# A helical minibinder on an acyltransferase, swap by swap

Our starting design is a 66-residue minibinder with two helices. The first lies along a mostly hydrophobic patch of the target, and the second makes lighter contact. The target is 1-acyl-sn-glycerol-3-phosphate acyltransferase from a Clostridiales bacterium. Every structure and binding effect here comes from a prediction model, not from the bench.

Target sequence: MSELKKQDKTLSKPADTNKPSKVYSVVLAAARVLLKTILPVKYHGLEHVSDMKAPYILMANHTTMLDPFMMAVAIPQYQIRFIGKKELWKIKPFAWFANQIRAIPVDRHNTDMEAMRACMRVTREGHVLGIFPEGTRHHEGLMTELESGVAMIALRSKVPLVPVYIAGKLGLFRTLHVYVGEPILMDDLRAEGINTQTCQALLGRITETYAALDAARPEA

Starting binder: DEDEDEDEEEEEEEEEAIEILAMLYLILSVMLYDDDNDDDDEELAFALRKILRIIKRMLRRLAARQ

Computed backbone of the complex, before any changes:
Amino acid sequence: MSELKKQDKTLSKPADTNKPSKVYSVVLAAARVLLKTILPVKYHGLEHVSDMKAPYILMANHTTMLDPFMMAVAIPQYQIRFIGKKELWKIKPFAWFANQIRAIPVDRHNTDMEAMRACMRVTREGHVLGIFPEGTRHHEGLMTELESGVAMIALRSKVPLVPVYIAGKLGLFRTLHVYVGEPILMDDLRAEGINTQTCQALLGRITETYAALDAARPEA
Amino acid sequence: DEDEDEDEEEEEEEEEAIEILAMLYLILSVMLYDDDNDDDDEELAFALRKILRIIKRMLRRLAARQ
């Protein structure tokens, strides 16, 4: 059974698109300037992912438009793939930008199945997937309004799921803290089968994980 | 010749700084374009628009030096 994962590494690995492109590296540099100066961010728990090899899933609560950049700066060794709304591709410089960072366009009208297929393809191709399981930015309850599709993607992809807790909202000259947790265990749920019950169990583990990360914050 | 390395490094650093400024402008523009930004961050948006104008002015000055 472990040999199946090794075979995928060999056969599905095209040209090295896991390493950041030149343009992506400039995006990271620009993001670092923002996150070190006017929109300060402090990272905790980066040791939980520093030695992980792609593919895996980075999951974060979604609080601001800059959330993908905060995740990318946290994990600079890989070019993370994110979902972007299709309207972004209608404006030439934004479309160019989205293509250079290899964002995945998704139509809002058919998002459930199209988004799921795109996410599964990212992990099958050996890349790091960045997702926001709440679907939209929320102000109430940490990871309490989860889309069931996130659990399906995580269970079916058979890759590690890493929680990233963004503890608040970005503010001008106000430090925001970002916490990277240990990967969420789900092999027991996969062994039971991928169904409604195991998806709900995983969603519960996600909610509990983020509550624990929030409770363990030193500045709380 | 290998004695030219220092001048080439200085020009590459200037090009990287221009690329970073241009990318900052693009990132902030994408952030401000998102019409899902309907919360109480209007002071942040106003400040970011001022920063955008400063960056645009800096990029125009650098382009004129070429």

The binder's Ile20, Met23, Leu24 and Ile27 cover a target helix running through Val26, Ala30 and Leu34. Further binder side chains meet the target's Phe94, Trp96 and Phe97, and two aspartates pair with target lysines.

Each mutant is built on the current lead, our best design so far, and replaces it only by outperforming it. Residues belong to the binder unless I assign them to the target.

## Isoleucine in place of Leu26, glutamine in place of Asp41, phenylalanine in place of Ala47

Predicted binding is weaker, and the mutant has no reliable placement. Leu26 rests against the target's Phe94, Trp96 and Phe97, while Ala47 only grazes the target. Glutamine cannot keep Asp41's salt bridge to target Lys169, which is one possible cost.

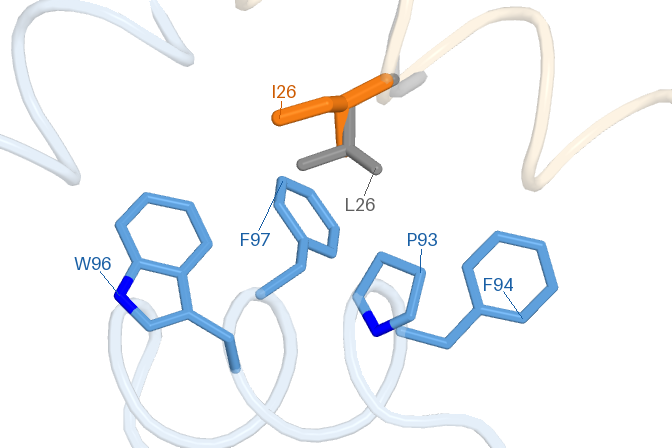
Isoleucine in place of Leu26 near target Phe94, Trp96 and Phe97, with the old side chain gray, the new orange and target residues blue. Only one of the repeated predictions is pictured each time, with dashes for its possible hydrogen bonds; the text follows the consensus of the predictions, so the two can differ.

## Valine in place of Tyr33

This single swap is computed to be unfavorable, leaving the pose uncertain. Tyr33 lies against the target's Ile91 and Phe94, and valine is probably too short to cover that surface.

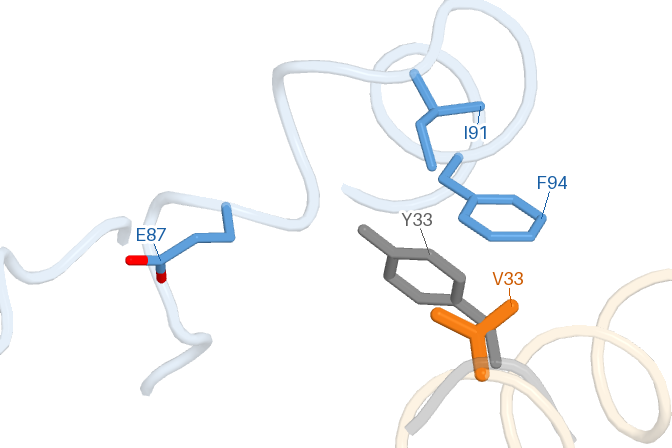
Valine in place of Tyr33, overlaid on the lead's pose near target Ile91 and Phe94.

## Lysine in place of Leu24, glutamine in place of Leu26, methionine in place of Leu44

Predicted affinity falls, and no clear binding mode emerges. Leu44 has only glancing contacts, but Leu24 covers the target's Ala30 and Leu34, and Leu26 its aromatic rings. Burying polar groups there would plausibly cost water contacts with little in return.

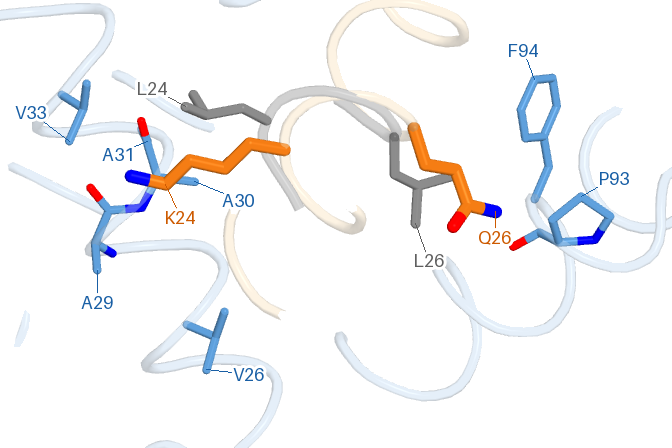
Lysine at 24 and glutamine at 26, overlaid near target Ala30 and Phe94.

## Phenylalanine in place of Met31, methionine in place of Tyr33, glutamate in place of Asp40

Together these are predicted to be harmful, and the model cannot place the binder confidently. Asp40 has no steady partner, so I suspect the other two swaps. One puts a rigid ring where Met31 meets target Met65 and Leu66, and the other removes Tyr33's ring.

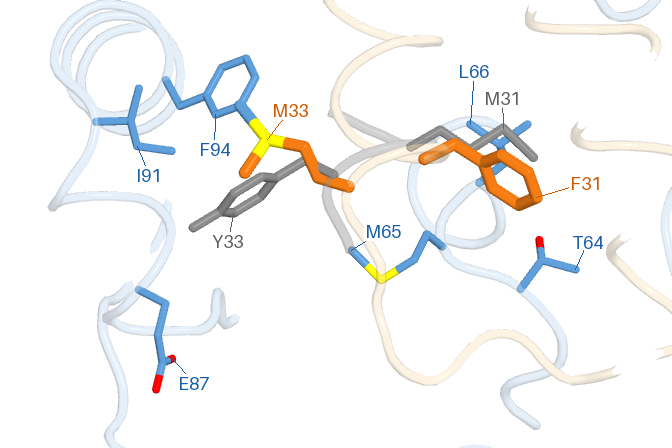
Methionine at 33 and phenylalanine at 31 near target Met65, Leu66 and Phe94.

## Glycine in place of Met23, methionine in place of Leu26, arginine in place of Met31, glutamate in place of Asp34

This set is predicted to diminish binding, with no settled pose. Glycine removes the side chain covering target Val26, Val27, Ala30 and Phe97, and tends to loosen helices. Arginine brings charge to a greasy contact. Either could outweigh the two milder swaps.

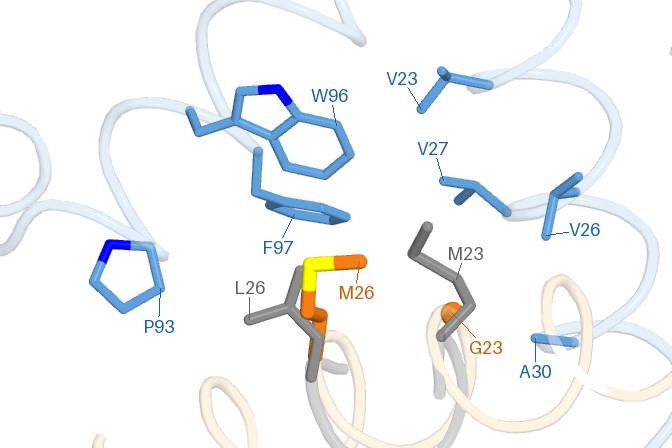
Methionine at 26 and glycine at 23, overlaid near target Val27, Trp96 and Phe97.

## Leucine in place of Ser29, glutamate in place of Met31, aspartate in place of Tyr33, arginine in place of Asp40

Again predicted binding is weaker and the placement doubtful. Ser29 and Tyr33 both touch target Phe94, and Met31 touches target Leu66. Two new carboxylates on this nonpolar face are a likely liability.

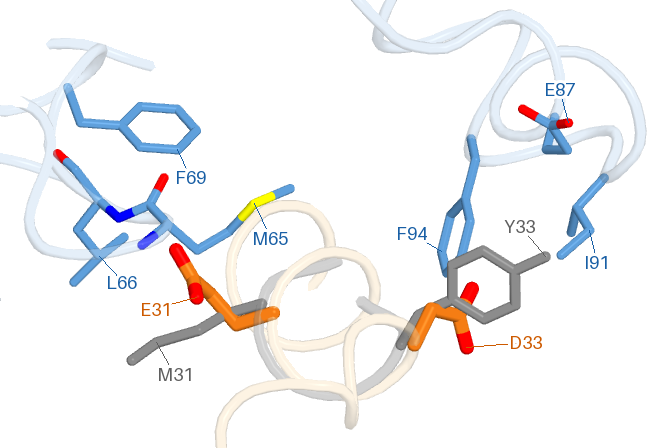
Aspartate at 33 and glutamate at 31, overlaid near target Leu66 and Phe94.

## Phenylalanine in place of Met23, leucine in place of Met31, glutamate in place of Asp34, leucine in place of Gln66

The combination is computed to be unfavorable and yields no dependable complex. Gln66 has no lasting contact, and the swaps at 31 and 34 conserve their chemistry. Phenylalanine may fit the target helix less well than flexible Met23, but we cannot separate the effects.

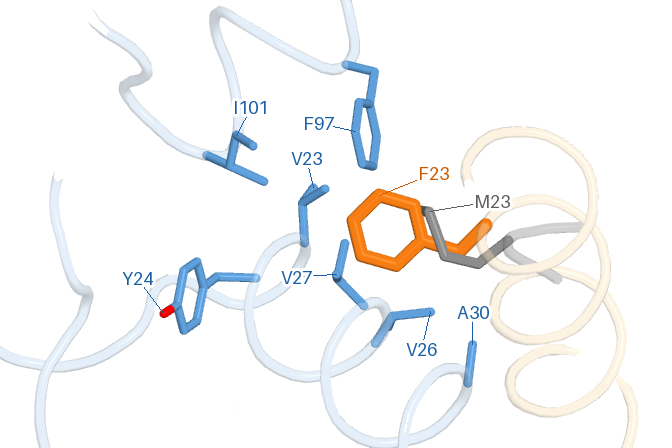
Phenylalanine in place of Met23, overlaid near target Val26, Val27 and Phe97.

## Phenylalanine in place of Glu19, phenylalanine in place of Met23, arginine in place of Tyr33, glutamate in place of Asn37

Predicted affinity falls, and the pose is unresolved. Glu19 and Asn37 only brush the target, so the likelier causes are the changed packing at 23 and the loss of Tyr33. The starting design remains the current lead.

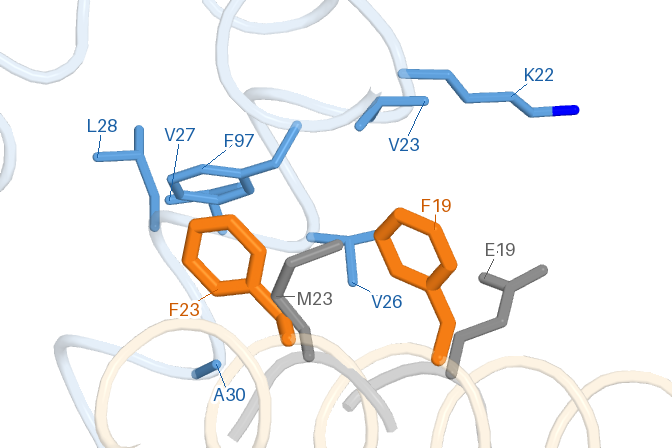
Phenylalanines at 23 and 19, overlaid near target Val26 and Val27.

## Methionine in place of Leu24, methionine in place of Leu26, leucine in place of Met31, methionine in place of Leu44

Predicted binding is far stronger, and this mutant becomes the current lead. The pose shifts. Met24 keeps target Ala30 and Leu34 and adds Val33. Leu31 trades target Met65 for Leu39 while keeping Leu66, and Met44 settles onto target Leu172. The unchanged Ile27 gains target Ala30, Ala31 and Leu34.

There are losses too: position 26 has no steady contact, and Tyr33 leaves target Ile91. Each swap has already appeared in a losing mutant, except methionine at 24, but that does not isolate it. My inference is that the set seats the binder better against the target's aliphatic surface.

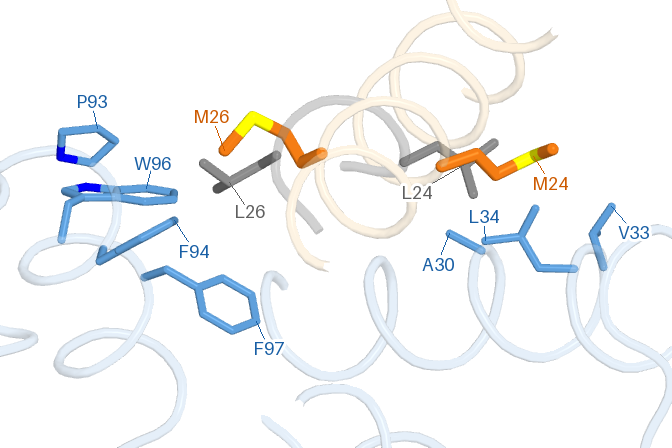
Methionines at 24 and 26 near target Val33, Leu34 and Trp96.

## Leucine in place of Asp34, glutamine in place of Asp36, valine in place of Ile51

These swaps are predicted to diminish binding. In the current lead, Asp34 hydrogen-bonds to the backbone of target Met65 and forms a salt bridge with target Arg137. Leucine can do neither and loses contact. Gln36 is also unengaged, and Val51 keeps target Ile38 but not Leu172. The pose shifts toward target Phe94, apparently without making up for these losses.

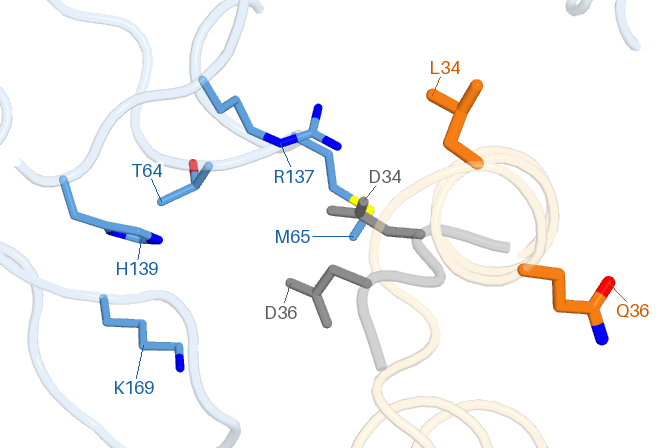
Leucine at 34 and glutamine at 36 near target Met65, Arg137 and Lys169.

## Tyrosine in place of Ile20, tyrosine in place of Met24, aspartate in place of Leu28

Predicted affinity falls sharply, and no convincing pose remains. All three original residues lie along the target helix from Ala29 to Leu34. The rings may crowd it, while aspartate puts charge against a leucine.

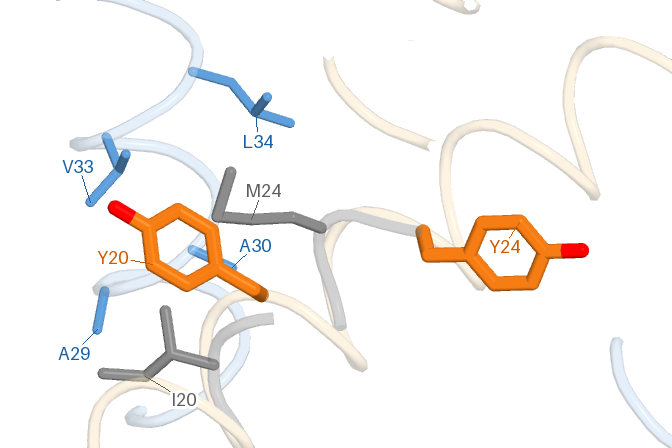
Tyrosines at 20 and 24, overlaid near target Ala30, Val33 and Leu34.

## Phenylalanine in place of Met24, histidine in place of Leu28, glutamate in place of Asp36

This mutant is computed to be highly unfavorable, with an uncertain placement. Asp36 is peripheral, but Met24 and Leu28 share target Leu34. Flat rings may pack around it poorly.

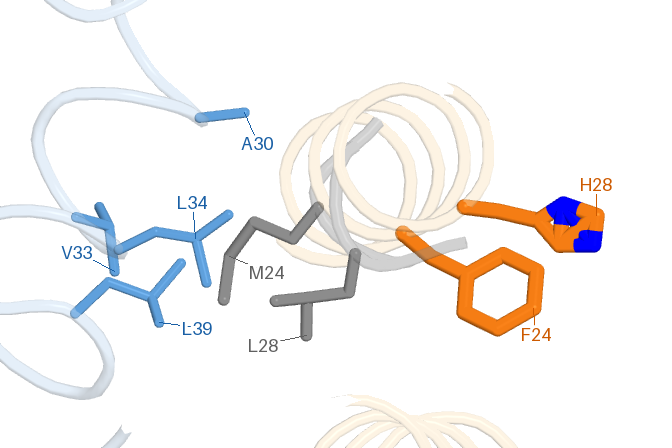
Phenylalanine at 24 and histidine at 28, overlaid near target Val33 and Leu34.

## Tyrosine in place of Leu31, phenylalanine in place of Asp34, tyrosine in place of Asp36, threonine in place of Leu48

Predicted binding is much weaker, and the model finds no firm pose. Asp34's carboxylate is gone again, and so are the leucines that meet target Leu39, Leu66 and Leu172. Any of these losses could contribute.

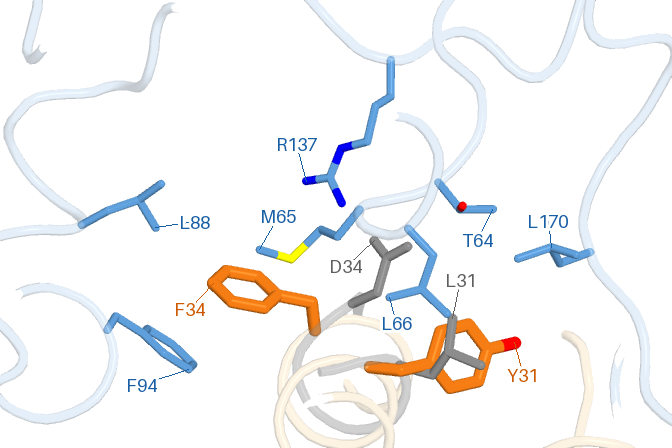
Phenylalanine at 34 and tyrosine at 31, overlaid near target Met65, Leu66 and Arg137.

## Phenylalanine in place of Ile20, tyrosine in place of Met23, asparagine in place of Tyr33, alanine in place of Leu48

The set is predicted to be very harmful, leaving the binder's position unclear. It adds bulk over target Ala30 while shrinking the side chains that reach target Phe94 and Leu172, which may spoil the fit in both ways.

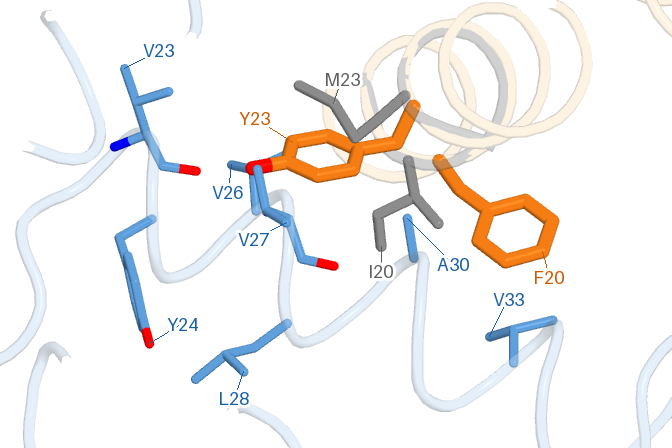
Tyrosine at 23 and phenylalanine at 20, overlaid near target Val26 and Ala30.

## Methionine in place of Val30, glutamate in place of Asp34, arginine in place of Asp39

Predicted affinity rises, and we carry this mutant forward. Val30 touched target Met65 and Leu66, whereas Met30 reaches Met65 and Phe69. Glu34 keeps the backbone hydrogen bond and salt bridge, and adds packing against target Thr64 and Arg137. Position 39 has no steady contact before or after, and Ile51 loses target Leu172. Longer reach at 30 and 34 may explain the gain, though neither swap is tested alone.

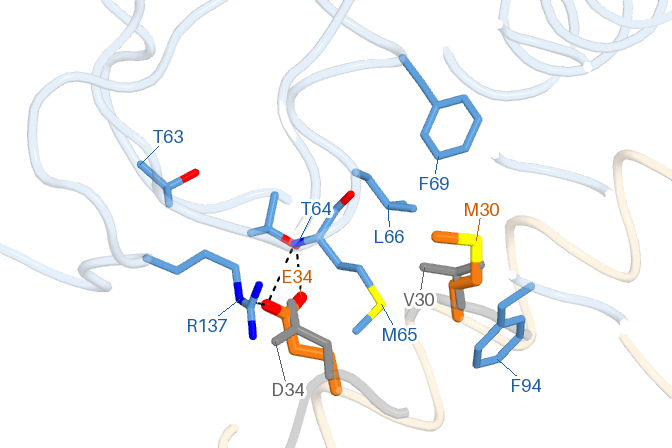
Glutamate at 34 and methionine at 30 near target Thr64, Phe69 and Arg137.

## Alanine in place of Asp35

This swap is predicted to boost binding and gives us a new current lead. Neither side chain holds a target contact. Elsewhere, Met23 gains target Trp96, Met30 loses target Met65, and Glu34 loses its salt bridge. The contacts don't explain the gain. Alanine may steady the helix or ease repulsion in an acidic stretch.

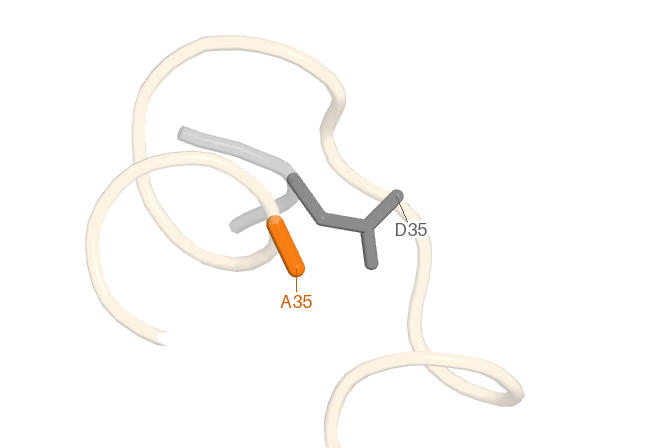
Alanine in place of Asp35, with no target residue close enough to draw.

## Isoleucine in place of Met23, glutamine in place of Met24, asparagine in place of Leu28, lysine in place of Met30

Predicted binding is far weaker, with no trustworthy pose. Met23 spans target Val26 to Trp96, Met24 and Leu28 cover target Leu34, and Met30 now meets target Leu66, Phe69 and Phe94. Making three of these polar probably undermines the hydrophobic core of the interface.

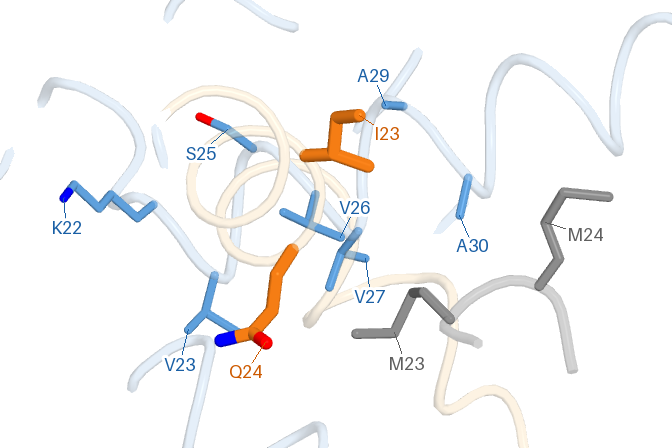
Isoleucine at 23 and glutamine at 24, overlaid near target Val26, Val27 and Ala30.

## What this target wants

The best design is the Ala35 mutant, which also carries Met24, Met26, Met30, Leu31, Glu34, Arg39 and Met44. Its predicted binding is far stronger than the starting design's, and its modelled interface is confident.

Final binder: DEDEDEDEEEEEEEEEAIEILAMMYMILSMLLYEADNDRDDEEMAFALRKILRIIKRMLRRLAARQ

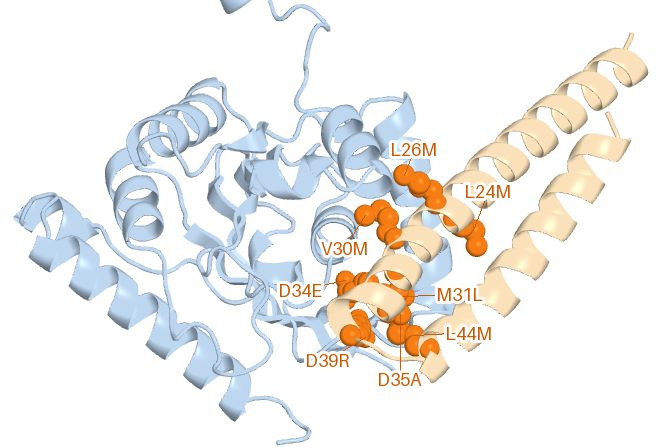
The final complex, with the target pale blue, the binder pale orange and changed side chains as orange spheres.

The predictions favor a continuous face of aliphatic side chains and methionines. Ile20, Met23, Met24, Ile27 and Leu28 cover the target helix from Val26 to Leu34. Met26 touches target Trp96, while Met30 and Leu31 gather around target Leu66. On the second helix, Met44 and Leu48 meet target Leu172, and Ile51 meets target Ile38.

At the edge, they favor tyrosine at 33, now against target Met65, alanine at 35, and an acid at 34. Glu34 hydrogen-bonds to target Thr64 and the Met65 backbone, while Asp38 pairs with target Arg137. Arg39 bonds to the backbone of target Leu170, though it sits near the like charge of target Arg174.

The predictions argue against polar or charged residues in the hydrophobic face, new aromatic rings at 20, 23, 24 or 31, and hydrophobic residues at 34. Those warnings come from combined swaps, so they are firmer as a pattern than at any one position.